The target was a carrier domain-containing protein from Streptomyces, possibly a single domain of it: MRTVEELIELANTELGTALRCADAAVELAQLDGWDSVHLLRLVALLETALGRRVPVDRMLEARTLREIWAVAVHP

The starting design was an 86-residue minibinder: SPLPESPEEAIEFMADFVKLAVKSGQRAPPEALGEEFAKIFESRGIKLDIGIAPEEIVPPRLQDDPDAVEFMVNSIAYLQKKLAQQ

Predicted starting complex, target first:
């Protein structure tokens, strides 16, 4: 996974979301239809997609999808 | 820390997650959250006790946040219900 756009595509494909590239910088609390179940599923999805353990505590502190992506690629 | 690998880690993971969800205002329904926790813990072989009241599972450190306590209690109740179904 090299870009936040790849994270967004993965989330749309696997979670059924309709996120846009511009949503990467939007605060998660302001994303329509995004709630804590989506965050939980995304964390689990990232562990599988990257083939390694991910720092969940740092991902839970992230306020945007870009921050989640940054934590995932720079553990 | 990574996703949990033991019952003790699972309890702490749920507590941290619930506290964040309440703080951020992004609370899913407790039923949906409990079902998702059940899926994650089952896939990782984590065996949670379904005979202990949800209120007794909640860590003491949440007691200063009654919204987090209530959310965790309700989510655990649905988690236990899902685990009991076979």
């Amino acid at each position: 996974m090299r870009t936040v756009e790849e994270l967004i595509e993965l989330a749309n494909t696997e979670l059924g979301t309709a996120l846009r590239c511009a949503d990467a910088a939007v605060e998660l609390a302001q994303l329509d239809g995004w709630d804590s179940v989506h965050l939980l599923r995304l964390v689990a999805l990232l562990e599988t997609a990257l083939g390694r353990r991910v720092p969940v505590d740092r991902m839970l502190e992230a306020r945007t999808l870009r921050e989640i992506w940054a934590v995932a690629v720079h553990p | 820390s990574p996703l949990p690998e033991s019952p003790e880690e699972a309890i702490e993971f749920m507590a941290d997650f619930v506290k964040l969800a309440v703080k951020s205002g992004q609370r899913a329904p407790p039923e949906a959250l409990g079902e998702e926790f059940a899926k994650i813990f089952e896939s990782r072989g984590i065996k949670l006790d379904i005979g202990i009241a949800p209120e007794e599972i909640v860590p003491p450190r949440l007691q200063d946040d009654p919204d987090a306590v209530e959310f965790m209690v309700n989510s655990i109740a649905y988690l236990q219900k899902k685990l009991a179904q076979q």

The site centred on a hydrophobic patch of target Val37, Leu39, Leu40, Val56 and Leu60, bordered by target Asp32, Asp35, Ser36, Arg41, Glu47 and Arg53. The binder covered it with its first two helices, the loop between them and its N-terminal tail. Below, residues belong to the binder unless assigned to the target, and the template is the best design at the time of each trial. All structures and binding effects were computed predictions, and none was an experimental observation.

## Trial 1: positions 17 and 26

The variant p.Phe17Arg/p.Gln26Glu was predicted to bind more weakly. In helix 1, Phe17 had rested against target Ser36, Leu39, Leu40 and Leu60, while loop residue Gln26 lay beside target Asp35. No reliable pose emerged, but a charge among leucines and an acid beside an aspartate were both plausible liabilities.

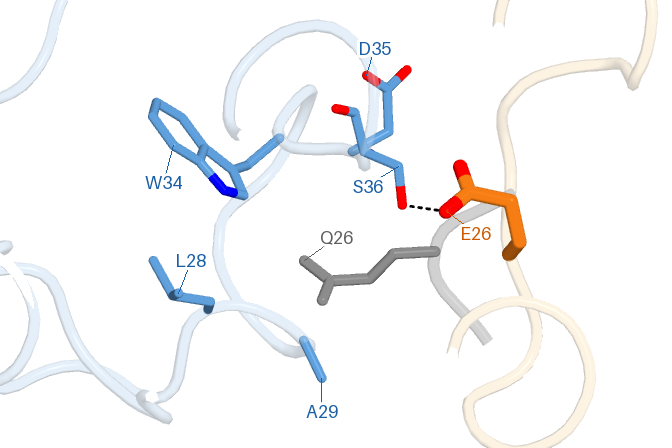
The edit p.Gln26Glu, with the old side chain gray, the new one orange, and target residues including Leu28, Asp35 and Ser36 blue. Only one of the repeated predictions is pictured each time, with dashes for its possible hydrogen bonds; the text goes by what most predictions agree on, which may be fewer bonds.

## Trial 2: positions 2 and 5

With p.Pro2Leu/p.Glu5Gln, predicted binding was essentially unchanged, and the template stayed. In the tail, leucine leaned on target Arg53 as proline had. Gln5 replaced a salt bridge to that arginine with a hydrogen bond, suggesting that the charge was dispensable.

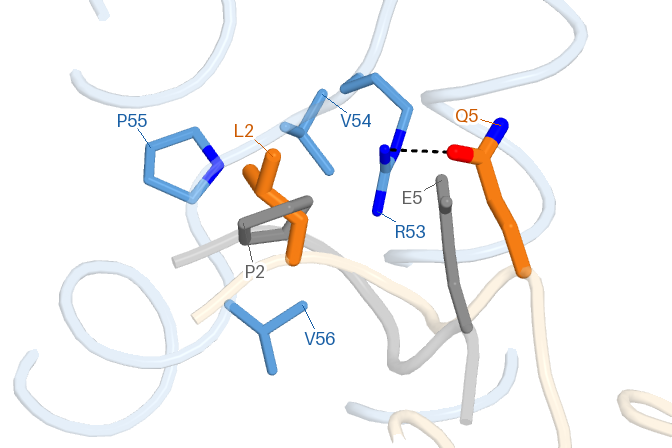
The edits p.Pro2Leu/p.Glu5Gln beside target Arg53 to Val56.

## Trial 3: positions 13 and 36

The pair p.Phe13Trp/p.Glu36Trp was expected to hurt greatly. Phe13 in helix 1 had touched target Leu40 and Val56, and Glu36 in helix 2 had met target Leu40 and paired with target Arg41. The bulky indoles may have crowded the interface, although their placement was uncertain.

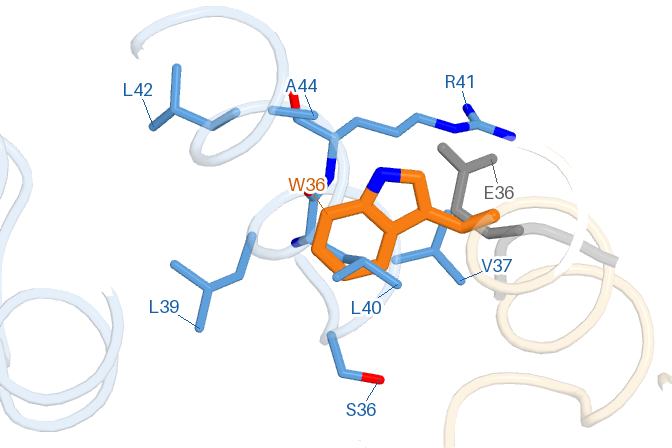
The edit p.Glu36Trp, overlaid on the earlier pose, near target Val37, Leu40 and Arg41.

## Trial 4: positions 26 and 28

Weaker binding was predicted for p.Gln26Glu/p.Ala28Pro. Both original loop residues had hydrogen-bonded to target Ser36 through their backbones. Proline lacks an amide hydrogen and might have disrupted this arrangement, but no dependable pose was available to check.

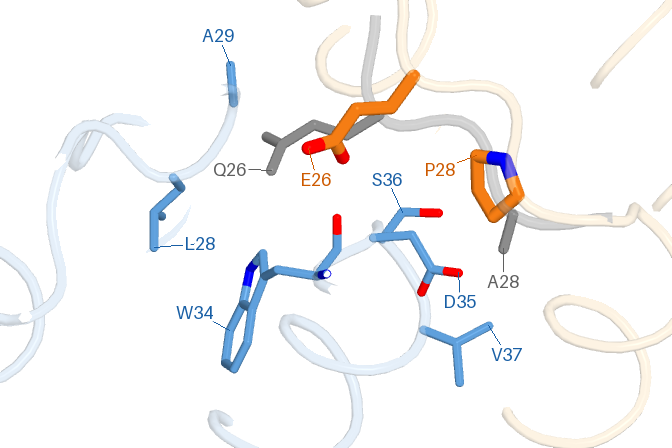
The edits p.Gln26Glu/p.Ala28Pro, overlaid on the earlier pose, near target Asp35, Ser36 and Val37.

## Trial 5: positions 3 and 36

The design carrying p.Leu3Lys/p.Glu36Gln was predicted to bind far more weakly. Leu3 had covered target Val56, a poor partner for lysine's charge, and glutamine could not reproduce the salt bridge to target Arg41. The variant could not be placed reliably, leaving the cause unresolved.

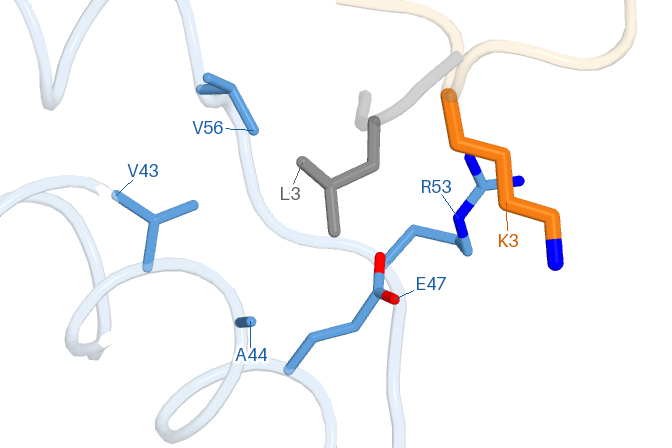
The edit p.Leu3Lys, overlaid on the earlier pose, near target Glu47, Arg53 and Val56.

## Trial 6: positions 26 and 28

Together, p.Gln26Leu/p.Ala28Pro were expected to hurt severely. Leucine could not make glutamine's side-chain hydrogen bond to the backbone of target Leu28. The pose was uncertain, but since the same proline had cost less alongside glutamate, position 26 appeared to prefer a polar residue.

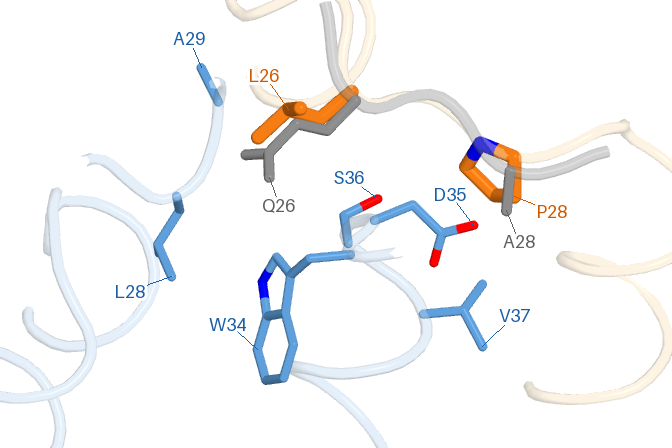
The edits p.Gln26Leu/p.Ala28Pro with target Leu28, Asp35 and Ser36.

## Trial 7: positions 13 and 37

Adding hydroxyls through p.Phe13Tyr/p.Phe37Tyr weakened predicted binding. Tyr37 in helix 2 stayed on target Leu40, whereas Tyr13 left it and hydrogen-bonded to target Glu47. The tail lost its hold on target Val56 and Asp57, which may have outweighed the contacts gained.

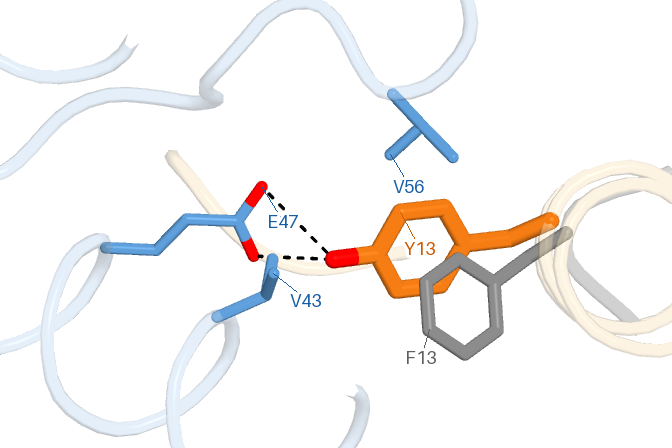
The edit p.Phe13Tyr near target Val43, Glu47 and Val56, with the old binder overlaid on the new pose.

## Trial 8: positions 1 and 37

The combination p.Ser1Val/p.Phe37Val was expected to hurt. Ser1 had made backbone hydrogen bonds to target Val56 and Asp57, and Phe37 had lain against target Leu40. Valine was perhaps too short to replace the ring, though no trustworthy pose showed this.

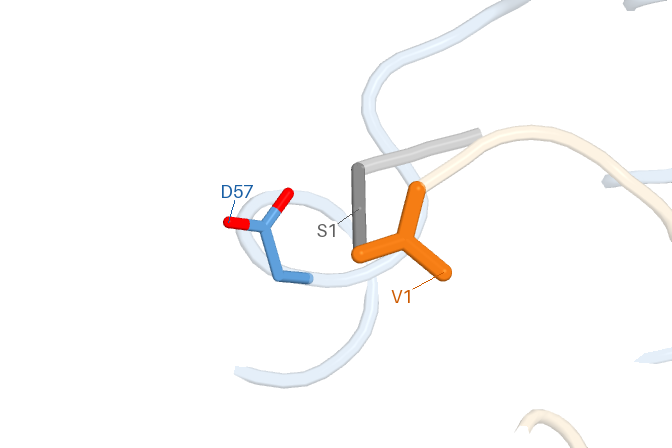
The edit p.Ser1Val beside target Asp57.

## Trial 9: positions 24 and 26

The variant p.Ser24Asn/p.Gln26Lys was predicted to bind more tightly and became the template. Residue 24 only grazed target Ala29, before and after. Lys26 kept the main-chain bond to target Ser36 and exchanged a hydrogen bond to the backbone of target Leu28 for bonds to that of target Leu31 and Trp34. Its positive charge probably suited this acidic loop, although the edits were not separated.

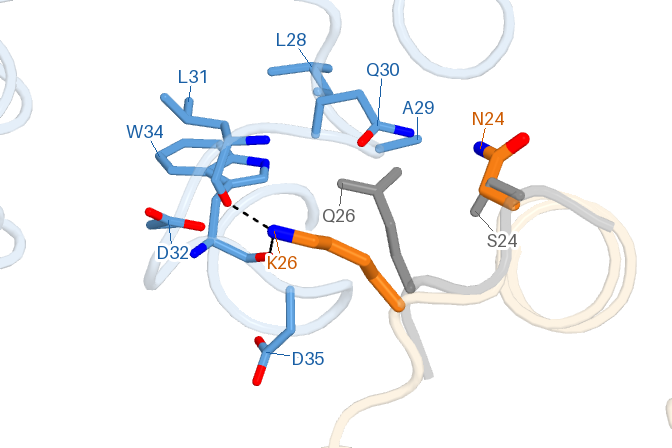
The edits p.Ser24Asn/p.Gln26Lys with target Ala29, Leu31, Trp34 and Asp35.

## Trial 10: positions 26 and 57

Predicted binding weakened with p.Lys26Gln/p.Ile57Phe. Glutamine returned to target Leu28, giving up the bonds to target Leu31 and Trp34. Loop residue 57 made no lasting contact in either form, so the result supported a role for Lys26 without excluding an effect on the fold.

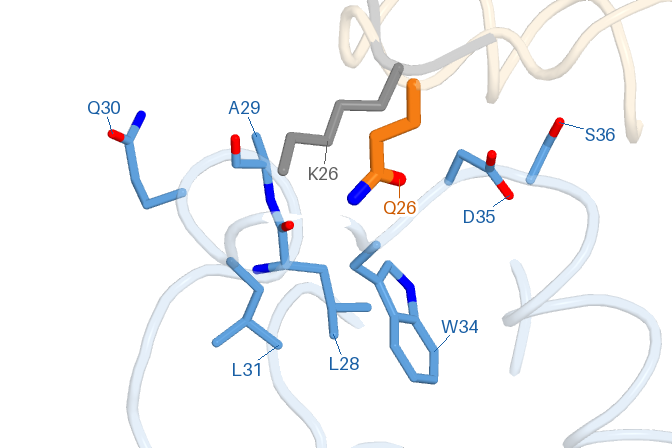
The edit p.Lys26Gln with target Leu28, Leu31 and Trp34.

## Trial 11: positions 20 and 36

For p.Leu20Arg/p.Glu36Lys, the prediction was much weaker binding. Leu20 in helix 1 had met target Leu60, and Glu36 had paired with target Arg41. Without a reliable pose, a mismatch at the leucine and repulsion from the target arginine remained conjectures.

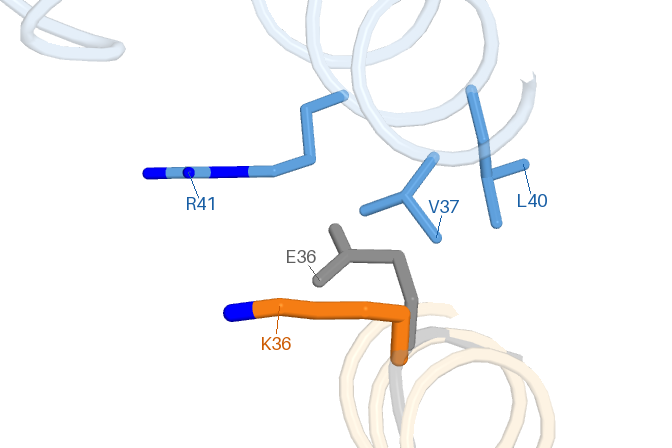
The edit p.Glu36Lys with target Val37, Leu40 and Arg41.

## Trial 12: positions 20 and 44

The edits p.Leu20Glu/p.Arg44Leu were expected to hurt. Glu20 still reached target Leu60 but set a charge against it, while Leu44 in helix 2 forfeited the salt bridge to target Glu47. Either change could have been responsible.

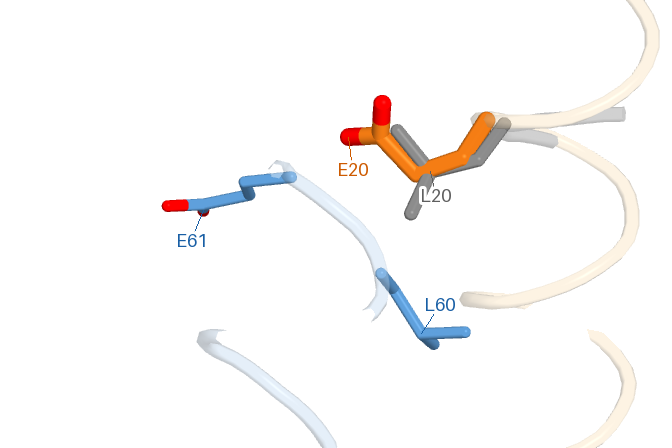
The edit p.Leu20Glu beside target Leu60 and Glu61.

## Trial 13: positions 27 and 40

Introducing p.Arg27Glu/p.Ile40Arg gave a design predicted to bind more weakly. Loop residue 27 remained at the fringe, near target Asp35. In helix 2, Arg40 gained a salt bridge to target Glu47 but lost isoleucine's packing against target Leu40 and Ala44, and the tail shed contacts too. The new ion pair apparently did not compensate.

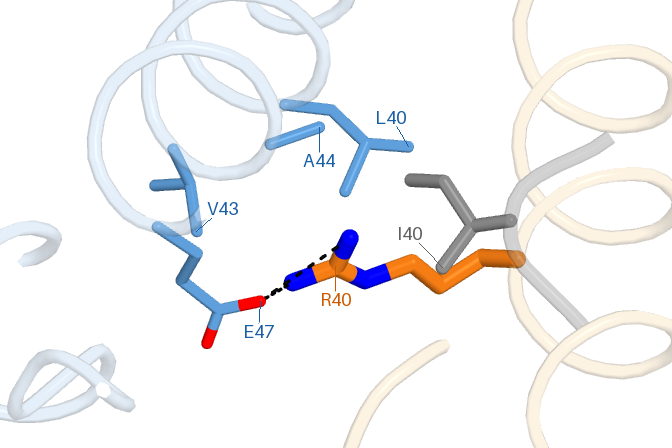
The edit p.Ile40Arg with target Leu40, Ala44 and Glu47.

## Trial 14: positions 36 and 37

A large loss of binding was predicted for p.Glu36Leu/p.Phe37Met. Both original residues had pressed on target Leu40, with Glu36 also reaching target Val37 and Arg41. Reshaping these neighbours may have spoiled the fit of helix 2, but the new pose was indeterminate.

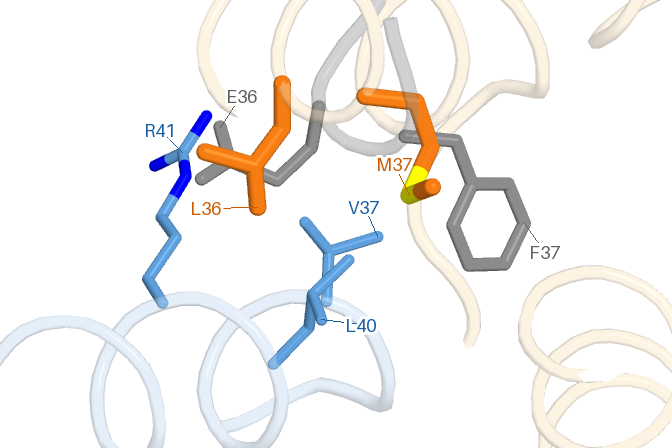
The edits p.Glu36Leu/p.Phe37Met with target Val37, Leu40 and Arg41.

## Trial 15: positions 20 and 29

The pair p.Leu20Ala/p.Pro29Arg was expected to help and was carried forward. Alanine still touched target Leu60, and loop residue 29 had no persistent partner before or after. Leu33 regained target Val37, while Glu36 lost that contact and its salt bridge to target Arg41. These shifts did not explain the gain, but suggested that the bridge was not essential.

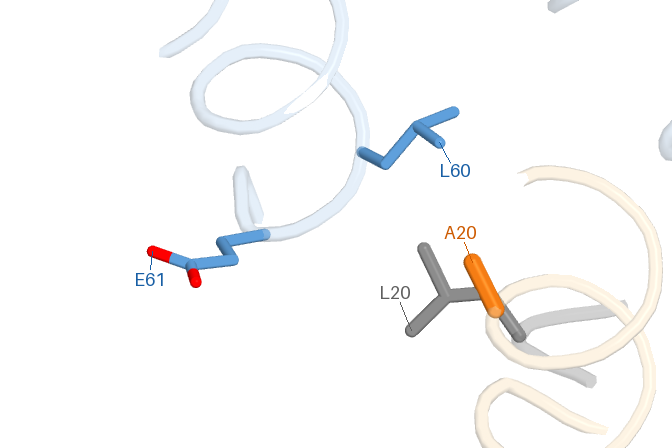
The edit p.Leu20Ala beside target Leu60 and Glu61.

## Trial 16: positions 2 and 17

With p.Pro2Met/p.Phe17Met, the binder was predicted to hold more weakly. Met2 extended the tail's contact from target Arg53 to target Val54 and Pro55. Met17, however, lost target Ser36 and Leu39, and Lys26 lost its main-chain bond to that serine. A flexible chain probably filled the patch less well than a ring.

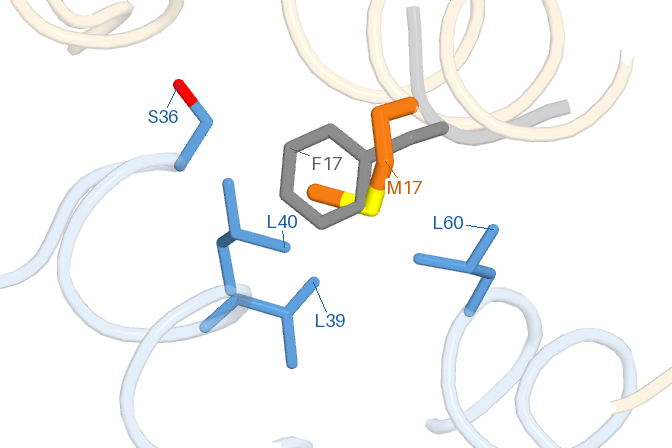
The edit p.Phe17Met with target Ser36, Leu39, Leu40 and Leu60.

## Trial 17: positions 16 and 71

Tighter binding was predicted for p.Asp16Asn/p.Phe71Tyr, and both edits entered the template. In helix 3, Phe71 had only brushed target Ser36, whereas tyrosine hydrogen-bonded to it. Residue 16 stayed marginal to target Leu60, and Lys26 gained contact with target Gln30 and a salt bridge to target Asp32. The added hydroxyl and the removed charge could each have contributed.

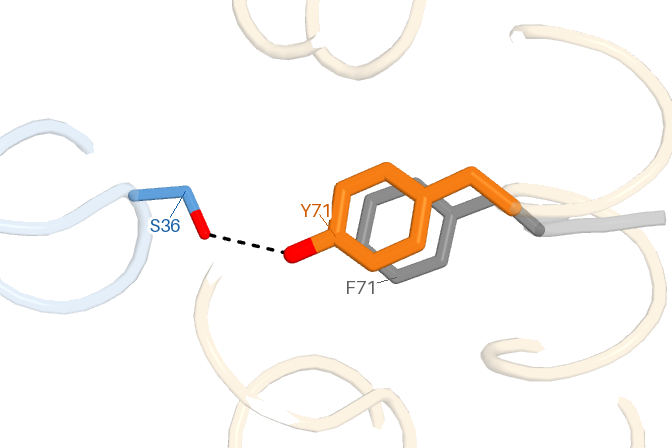
The edit p.Phe71Tyr beside target Ser36.

## Trial 18: positions 13 and 17

The edits p.Phe13Leu/p.Phe17Asn were expected to hurt badly. Leu13 kept target Val56 but lost target Leu40, and Asn17 hydrogen-bonded to the backbone of target Ser36 but lost target Leu39. Ala20 and Lys26 also shed contacts. A polar bond seemed a poor exchange for broad aromatic cover.

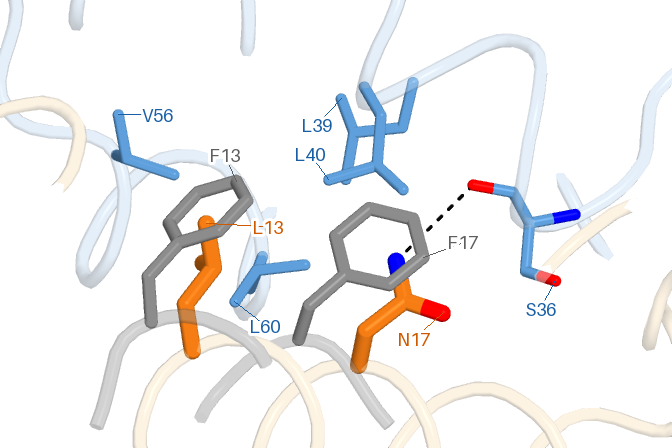
The edits p.Phe13Leu/p.Phe17Asn with target Ser36, Leu39, Leu40 and Val56.

## Trial 19: positions 5 and 33

The variant p.Glu5Lys/p.Leu33Ile was predicted to bind far more weakly. Glu5 by then had no stable target contact, nor did lysine, and Ile33 in helix 2 met target Val37 as leucine had. Ile40 lost target Leu40 and Lys26 lost target Gln30, but the contacts did not account for so large an effect.

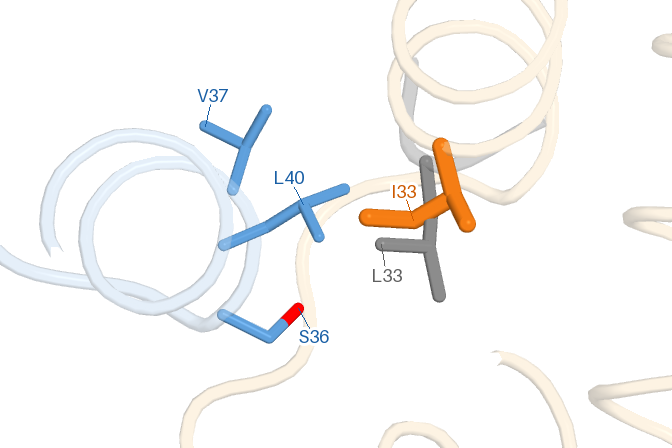
The edit p.Leu33Ile with target Ser36, Val37 and Leu40.

## The resulting design

The best design came from trial 17 and carried p.Asp16Asn/p.Leu20Ala/p.Ser24Asn/p.Gln26Lys/p.Pro29Arg/p.Phe71Tyr. It was predicted to bind far more tightly than the start, through a confidently modelled interface.

Its sequence was: SPLPESPEEAIEFMANFVKAAVKNGKRARPEALGEEFAKIFESRGIKLDIGIAPEEIVPPRLQDDPDAVEYMVNSIAYLQKKLAQQ

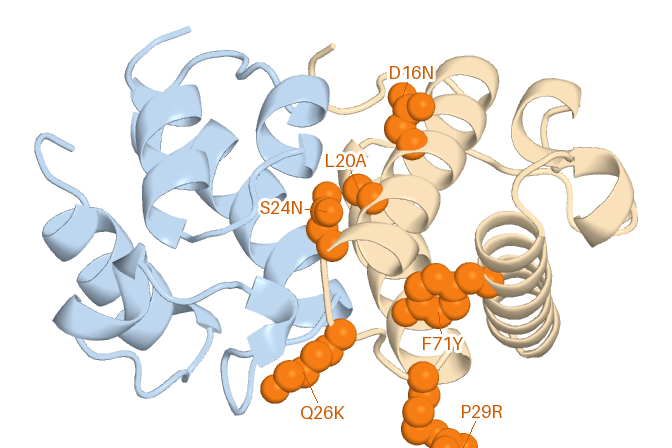
The whole final complex, with the target pale blue, the binder pale orange and side chains differing from the start as orange spheres.

The predictions favored a hydrophobic centre, with Phe13, Phe17, Phe37 and Ile40 gathered around target Leu40, Leu33 on target Val37, and a small nonpolar Ala20 at target Leu60. At the edges, they favored Lys26 against the target's acidic loop, Tyr71 and the backbone of residues 26 and 28 bonded to target Ser36, and Arg44 opposite target Glu47. Ser1 and Leu3 held the tail against target Val56. Glu36 also appeared worth keeping, since every variant replacing it was predicted to bind far more weakly, even though its salt bridge did not persist.

Because edits came in pairs, these preferences remained inferences. The predictions argued against replacing the central phenylalanines, against charge at position 20, and against proline at 28 or an acidic or hydrophobic residue at 26. Designs that gained a polar bond at position 13, 17 or 40 while surrendering hydrophobic packing there were consistently predicted to bind more weakly.